Q: The target is a DUF2690 domain-containing protein, and the binder is a 78-residue minibinder. Here are the two sequences.
Target: MRPLTRKIVTLGGAAALTATGILGVASPASAATSCYAAGCNGKDPGTTVCQNDARTVATGWTGVELRYSPTCRAVWARKTNQSNGSTVNVHNTDGDYAWTSVPAWSKGWTTMVNDAGITAQAMETMDGGGVATTDWY
Starting design: QQQKKKKLLRRLAKRVNKLMKEVDDPKELKKEAKDIIKEAAKVDPRFEKMAKKVFKNPDESVKNKVQALFGMIRMLLQ

Predicted starting complex, target first:
Amino acid sequence: MRPLTRKIVTLGGAAALTATGILGVASPASAATSCYAAGCNGKDPGTTVCQNDARTVATGWTGVELRYSPTCRAVWARKTNQSNGSTVNVHNTDGDYAWTSVPAWSKGWTTMVNDAGITAQAMETMDGGGVATTDWY
Amino acid sequence: QQQKKKKLLRRLAKRVNKLMKEVDDPKELKKEAKDIIKEAAKVDPRFEKMAKKVFKNPDESVKNKVQALFGMIRMLLQ
């Protein structure tokens, strides 16, 4: 079994599985697992229930997002890139750190870190040394 | 004392940024990154643990891992 580390969705890519016949498929339960707080560390939010109630709680000047799941009390960074690629990370006050590269014309997100009882921030770093951060949440 | 620590981290950030701009060879990038990790760990021991996780990812290029190191240094500079 190969580890699933691909957190990148190419905009307009053809590889996405389309749910049968129903816009916005309503049957996610068979694919999702649950986790809570530090138990979410390192897990892909796309394979957990955490994605189902996620919202963007902070955004950096480049559009990098801090995503938060109230059910899981966990966060991740997400970014949709235009013509330039970048790297995003999420980190919390306990020193947990998750990151991914995001190619140009792609959407990408990190694995999760704990946000229960502590705060976290998303960051984007760009070629040339530019940095954007979100507020802490 | 904290000011000396931040000064060193700023120098390391500049060094990583220069690496990302000027070096394309993955072997050279990896060699330089290992040295930067060692120096940063002297300043903040959390850095070694975090960097170890970054460099264990088999699905990312060395160049992308070096850019992740830049992000880690910038996080510590806050």
How does the starting design sit?

A: Helices 3 and 4 of the binder, with the loop between them, lie across strands of the target. Binder M50, V54, M72 and M75 pack on target Y97, and V54 also reaches W99. Binder E60 and N64 hydrogen-bond to target S101, while Q67 bonds to T87 and to the backbone of T125. Binder F70 and R74 cover V131. All of this, poses and outcomes alike, is computed by a structure prediction model; no experiment has checked it.

Q: Tell me whether M72→V, in helix 4, affects how the binder binds the target.

A: It seems to: predicted binding improves, and V72 joins the incumbent. M72 packs on target Y97, and V72 does the same. Both side chains are nonpolar, so the contact keeps its character; the contacts listed don't explain the gain.

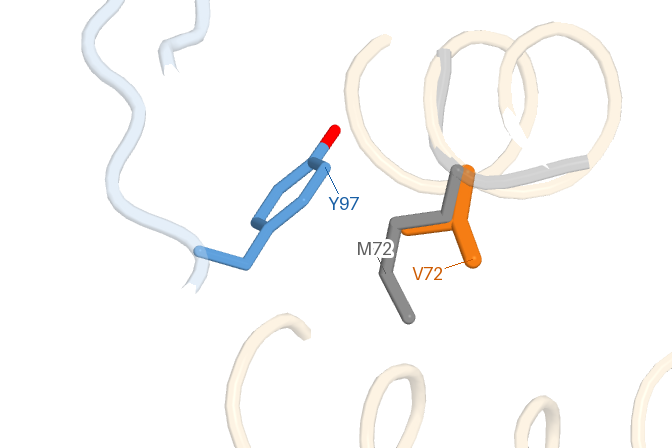
M72→V in close-up, with the old side chain in gray, the new one in orange and target Y97 in blue. Here and below, any dashes link polar atoms that lie close in one sampled model; only those that persist from model to model count as bonds in the text.

Q: Is Q67→L, in helix 4, deleterious to binding of the target?

A: Yes, strongly deleterious, by prediction, so Q67 stays. In the incumbent it packs on target T87 and its side chain hydrogen-bonds to the backbone of T125. The model settles on no reliable pose for the mutant. A likely factor is that leucine's side chain can't hydrogen-bond, so that link is lost.

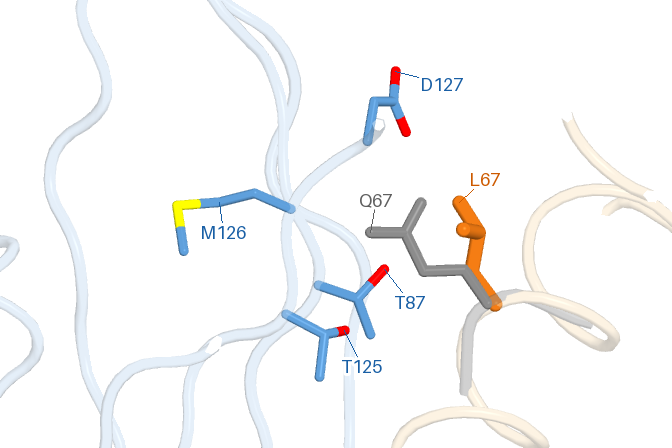
Q67→L laid onto the incumbent's pose, near target T87, T125, M126 and D127.

Q: Does N64→H, in helix 4, confer improved recognition of the target?

A: No, predicted recognition worsens, and N64 stays. N64 packs on target W99 and S101 and hydrogen-bonds to S101. H64 keeps only the packing on S101. Elsewhere, binder Q67 gains a hydrogen bond to D127, but F70 loses G129 and R74 loses V131. The bulkier ring probably fits less well here than the small amide.

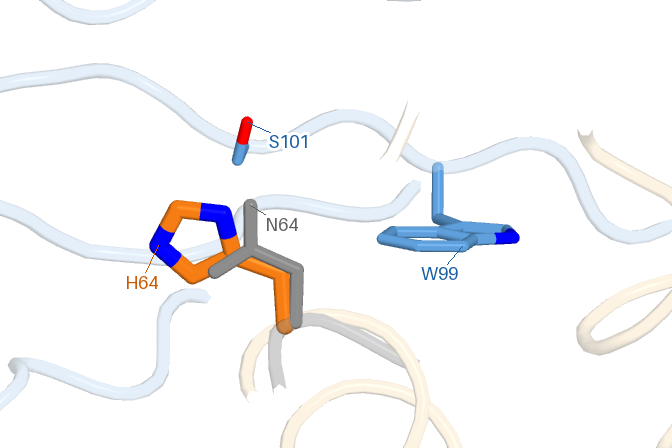
N64→H in close-up, with target W99 and S101.

Q: Relative to the incumbent, would N57→R, in the loop before helix 4, be expected to raise or lower binding?

A: Lower it, most likely, and by a lot; N57 stays. N57 packs on target W99. With arginine there, the predicted pose is no longer dependable, so no replacement contact can be read. A long, charged side chain may be hard to accommodate where a small polar one sits against an aromatic ring.

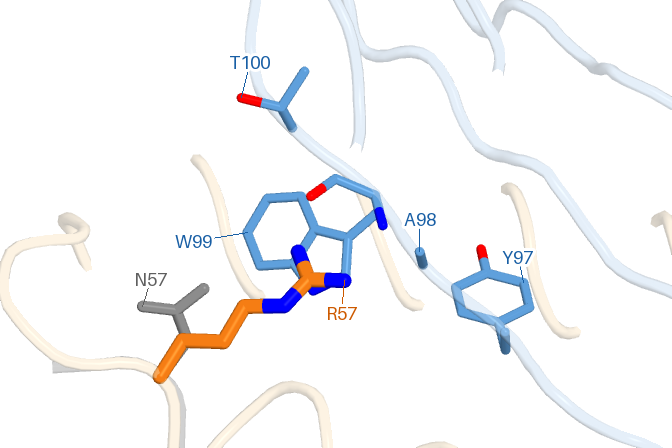
N57→R laid onto the incumbent's pose, near target Y97, A98, W99 and T100.

Q: Back to position 64: tell me whether N64→I affects how the binder binds the target.

A: It seems to: binding weakens in the prediction, and N64 stays again. I64 still packs on target W99 but gives up both its packing on S101 and its hydrogen bond there. Binder E60 also loses its bond to the backbone of S101. Isoleucine has no polar group to offer the serine, which may be part of the cost.

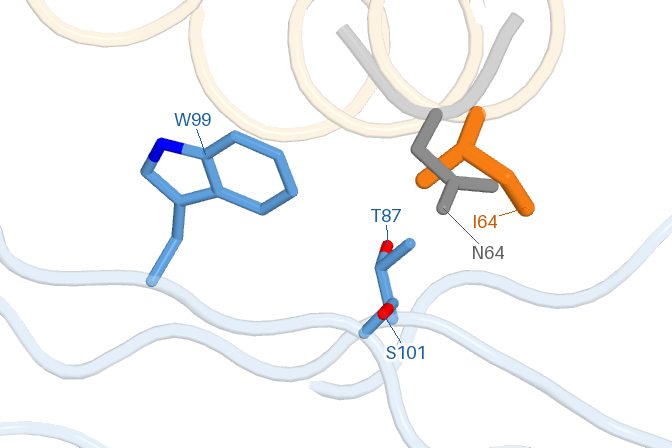
N64→I in close-up, with target T87, W99 and S101.

Q: Now four swaps together: E60→S in the loop, and K65→R, A68→V and R74→S in helix 4. Is the set deleterious to binding of the target?

A: Yes, severely deleterious as modelled, and none is kept. In the incumbent, E60 packs on target W99 and hydrogen-bonds to S101 and its backbone; K65 and A68 also pack on W99; the backbone of A68 bonds to Y97; and R74 packs on M123 and V131. The mutant has no trustworthy pose. Serine is shorter than glutamate and arginine, so reach may be lost at two sites, but the blame can't be divided.

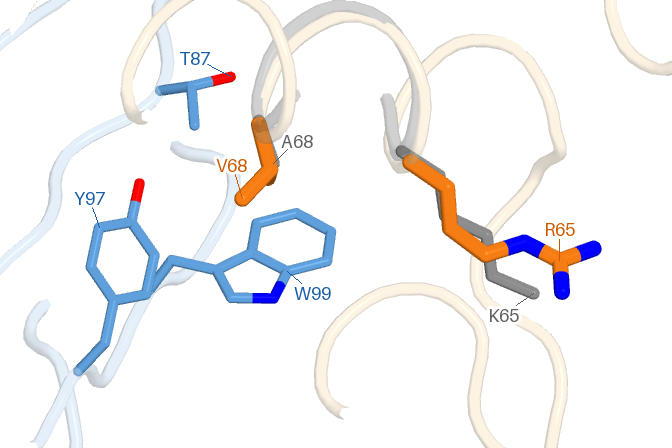
K65→R and A68→V laid onto the incumbent's pose, near target T87, Y97 and W99.

Q: Another set: K21→R in helix 1, V54→A in helix 3, and Q67→E and A68→W in helix 4. Does it confer improved recognition of the target?

A: No, predicted recognition worsens greatly, and the incumbent is unchanged. K21 packs on target G128, V54 on Y97 and W99, Q67 on T87, and A68 on W99; Q67 and A68 also supply hydrogen bonds. The mutant's placement is too uncertain to show what replaces them. Tryptophan is far larger than alanine, so crowding at 68 is a plausible problem, though no single swap is isolated.

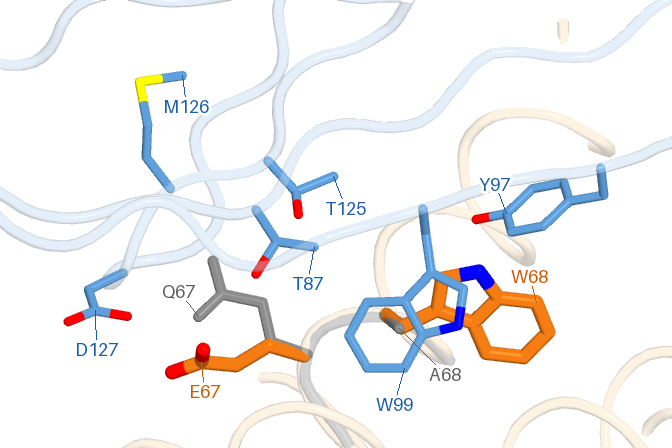
Q67→E and A68→W laid onto the incumbent's pose, near target T87, Y97, W99, T125, M126 and D127.

Q: Relative to the incumbent, would M75→I, in helix 4, be expected to raise or lower binding?

A: Raise it, most likely, and by a wide margin; I75 joins the incumbent. M75 packs on target H91 and Y97. I75 keeps both and adds M123, while binder Q67 gains hydrogen bonds to D127 and the backbone of M126. The branched, nonpolar side chain appears to suit this largely greasy patch.

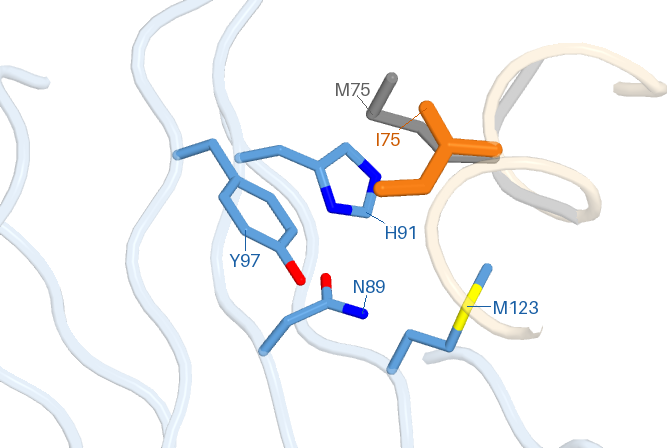
M75→I in close-up, with target N89, H91, Y97 and M123.

Q: With I75 in place, tell me whether N64→H affects how the binder binds the target.

A: It seems to: binding is predicted to weaken, this time heavily, so N64 remains. H64 now packs on both target W99 and S101, as N64 does, yet the hydrogen bond to S101 is gone. Binder Q67 also loses its bond to T87, and F70 its packing on G129. Histidine again seems a poor stand-in for the small amide, even with the packing preserved.

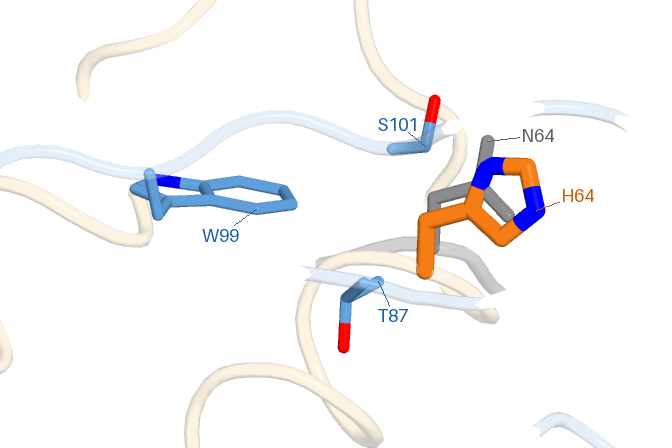
N64→H in the incumbent carrying I75, with target T87, W99 and S101.

Q: Next, N17→L in helix 1, E60→L in the loop, and F70→W and R74→T in helix 4. Is this set deleterious to binding of the target?

A: Yes, markedly deleterious by prediction, and nothing carries forward. N17 only grazes target G128 and G129. E60 packs on W99 and hydrogen-bonds to S101; F70 packs on T125, G129 and V131; R74 packs on M123 and V131. No firm pose emerges for the mutant. Leucine at 60 can't make the glutamate's side-chain hydrogen bonds, a probable loss, but the four effects can't be separated.

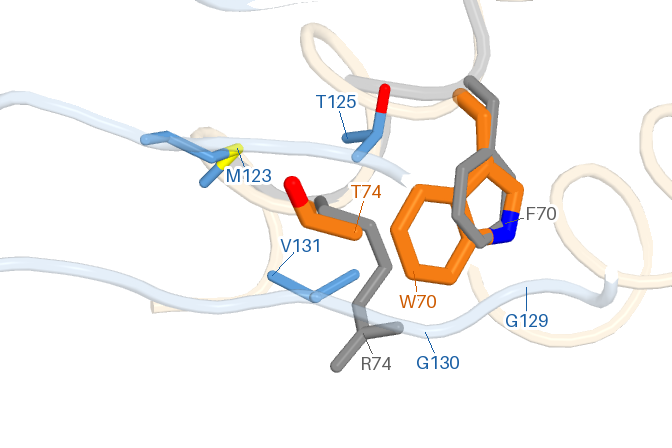
F70→W and R74→T laid onto the incumbent's pose, near target M123, T125, G129, G130 and V131.

Q: Does K49→R, in helix 3, confer improved recognition of the target?

A: No; predicted recognition is about the same, and K49 stays. K49 lightly touches target D94 and G95. R49 hydrogen-bonds to the backbone of G95, but binder Q67 loses its packing on T125. The positive charge is kept, and the gain and loss may offset each other.

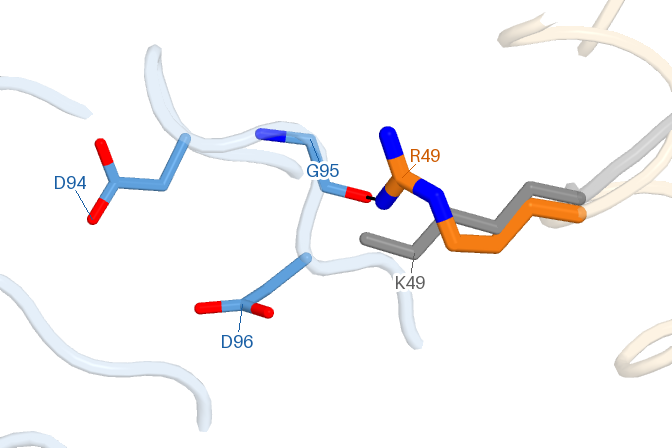
K49→R in close-up, with target D94, G95 and D96.

Q: Relative to the incumbent, would R74→H, in helix 4, be expected to raise or lower binding?

A: Neither; it would likely leave binding about where it is, and R74 stays. Both side chains pack on target M123 and V131. Binder Q67 loses its hydrogen bond to the backbone of T125, with no clear predicted penalty. Histidine seems able to provide the packing that arginine does.

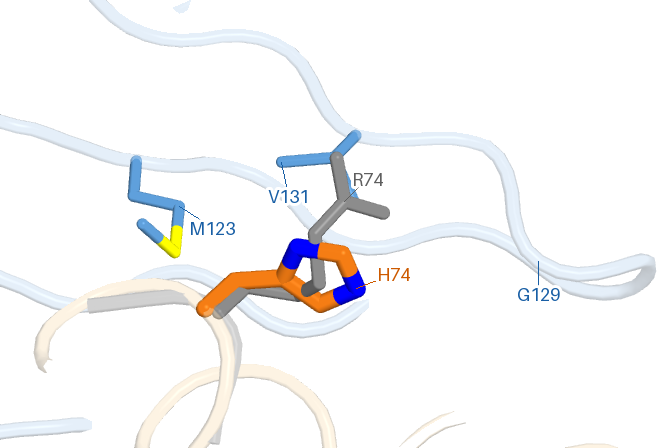
R74→H in close-up, with target M123, G129 and V131.

Q: Then four together: N17→V in helix 1, and Q67→L, R74→H and L76→F in helix 4. Tell me whether they affect how the binder binds the target.

A: They seem to: predicted binding improves, and all four join the incumbent. L67 gives up the glutamine's side-chain hydrogen bonds but packs on target S86, T87, T125 and M126, and its backbone bonds to T125. H74 keeps M123 and V131, V17 still grazes G128 and G129, and position 76 has no steady target contact before or after. Binder N64 loses its bond to S101. Q67→L alone fares badly before I75 is present, so leucine's added packing probably helps only in a suitable context. Which change supplies that context is not isolated.

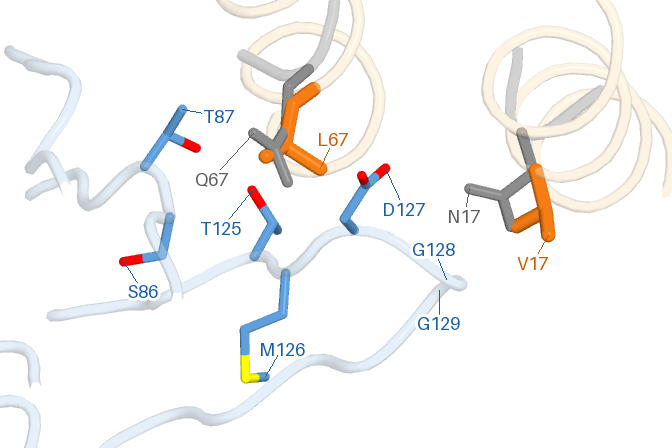
N17→V and Q67→L in close-up, with target S86, T87, T125, M126, D127, G128 and G129.

Q: Is the set K53→E in helix 3, E60→Q in the loop, and K63→L and I75→E in helix 4 deleterious to binding of the target?

A: Yes, very much so in the prediction, and the incumbent stands. K53 packs on target Y97, E60 packs on and hydrogen-bonds to S101, and I75 packs on H91, Y97 and M123; K63 has no steady contact. The mutant yields no pose to rely on. A charged glutamate at 75 would replace a greasy side chain against Y97 and M123, a likely mismatch, but the swaps come as a group.

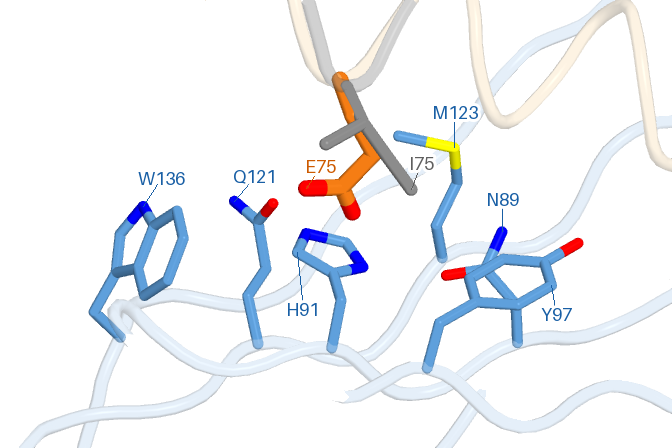
I75→E laid onto the incumbent's pose, near target N89, H91, Y97, Q121, M123 and W136.

Q: Does the helix 4 set K63→R, N64→R, A68→G and V72→I confer improved recognition of the target?

A: No, recognition is predicted to worsen sharply, and none is kept. R64 hydrogen-bonds to target S101 but drops the packing on W99 and S101. G68 bonds to Y97 through its backbone but loses W99, and I72 still packs on Y97. Position 63 has no steady contact either way. Binder K65 also leaves W99, M50 leaves G95, and V54 loses its backbone bond to W99. Less nonpolar cover over W99 may explain the drop, though no one swap can be singled out.

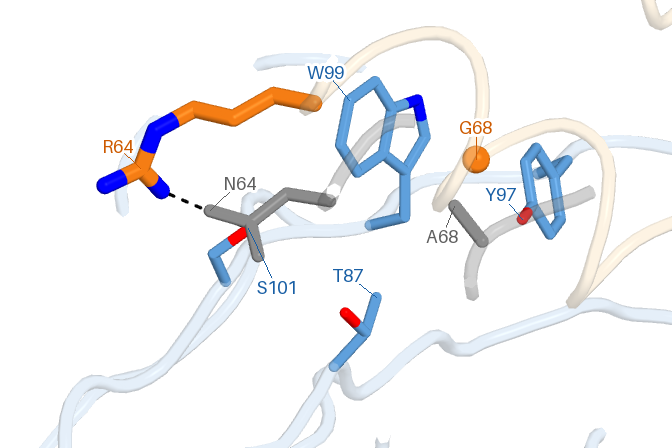
N64→R and A68→G in close-up, with target T87, Y97, W99 and S101.

Q: Relative to the incumbent, would M50→I and K53→E in helix 3, N57→I in the loop and G71→S in helix 4 together be expected to raise or lower binding?

A: Lower it, most likely, and steeply; the incumbent holds. M50 packs on target G95 and Y97, and K53 on Y97. G71 brushes N89, M123 and T125, and N57 has no steady contact in this incumbent. The mutant's pose is unreliable. K53→E reverses a charge beside Y97, which may hurt, but the set doesn't reveal each swap's share.

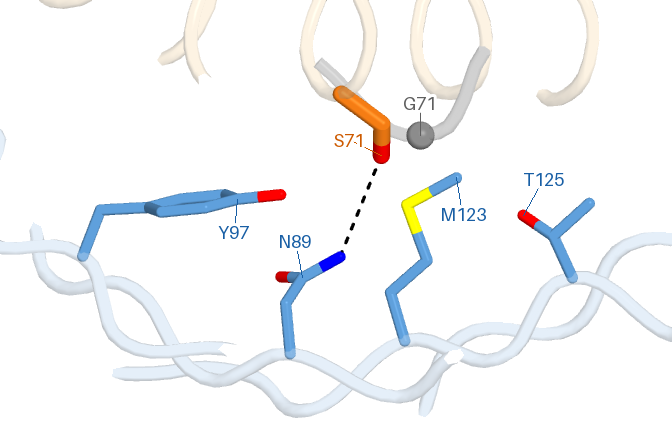
G71→S in close-up, with target N89, Y97, M123 and T125.

Q: And G71→H alone, in helix 4: tell me whether it affects how the binder binds the target.

A: It seems to: binding weakens greatly in the prediction, and G71 stays. Glycine only brushes target N89, M123 and T125, and the histidine mutant has no dependable pose. With so little side chain at 71, the helix can lie close to the strands; a bulky ring probably crowds that space.

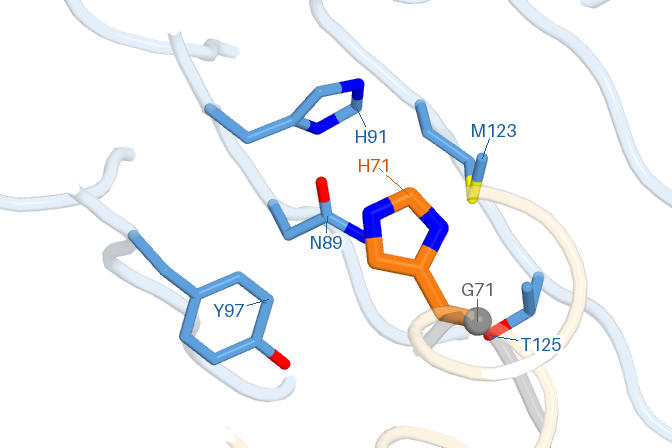
G71→H laid onto the incumbent's pose, near target N89, H91, Y97, M123 and T125.

Q: Which design is the overall best, then?

A: The one carrying N17→V, Q67→L, M72→V, R74→H, M75→I and L76→F. It is predicted to bind far better than the start, with a confident modelled interface.
Final design: QQQKKKKLLRRLAKRVVKLMKEVDDPKELKKEAKDIIKEAAKVDPRFEKMAKKVFKNPDESVKNKVLALFGVIHIFLQ

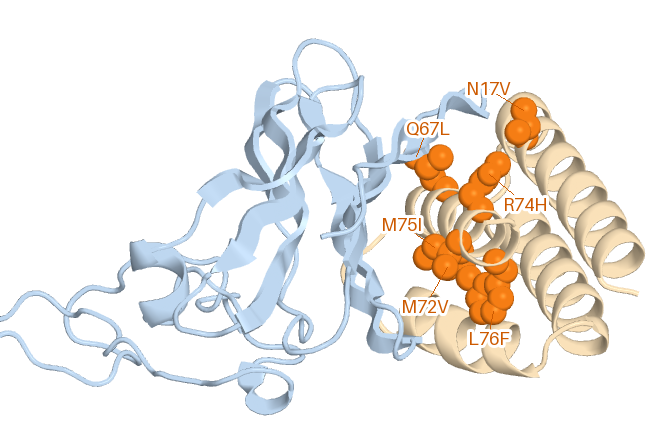
The whole final complex, with the target in pale blue, the binder in pale orange and the side chains that differ from the start as orange spheres.

Q: What does this target want from a binder?

A: The predictions favor nonpolar side chains over target Y97 and its neighbors: valine at 72 and isoleucine at 75, supported by M50 and V54. I75→E appears only in a failing group, so its own cost is likely but unproven.

Around W99 and S101, they favor keeping asparagine at 64. Histidine fails there twice and isoleucine once, while arginine fails within a group. The bond from N64 to S101 isn't essential, since the final design lacks it. E60 still bonds to S101, and every set that replaces E60 does poorly. Small A68 looks worth keeping on similar, grouped evidence, and arginine is best avoided at 57.

At the T125 to V131 edge, F70 supplies aromatic packing, and position 74 accepts arginine or histidine. Leucine at 67 depends on context: poor alone in an early incumbent, good later alongside other swaps. Glycine at 71 should stay, because histidine there is predicted to be very costly. The broader lesson is to match greasy with greasy, keep small residues where the helix runs close, and retest a failed swap once its surroundings change.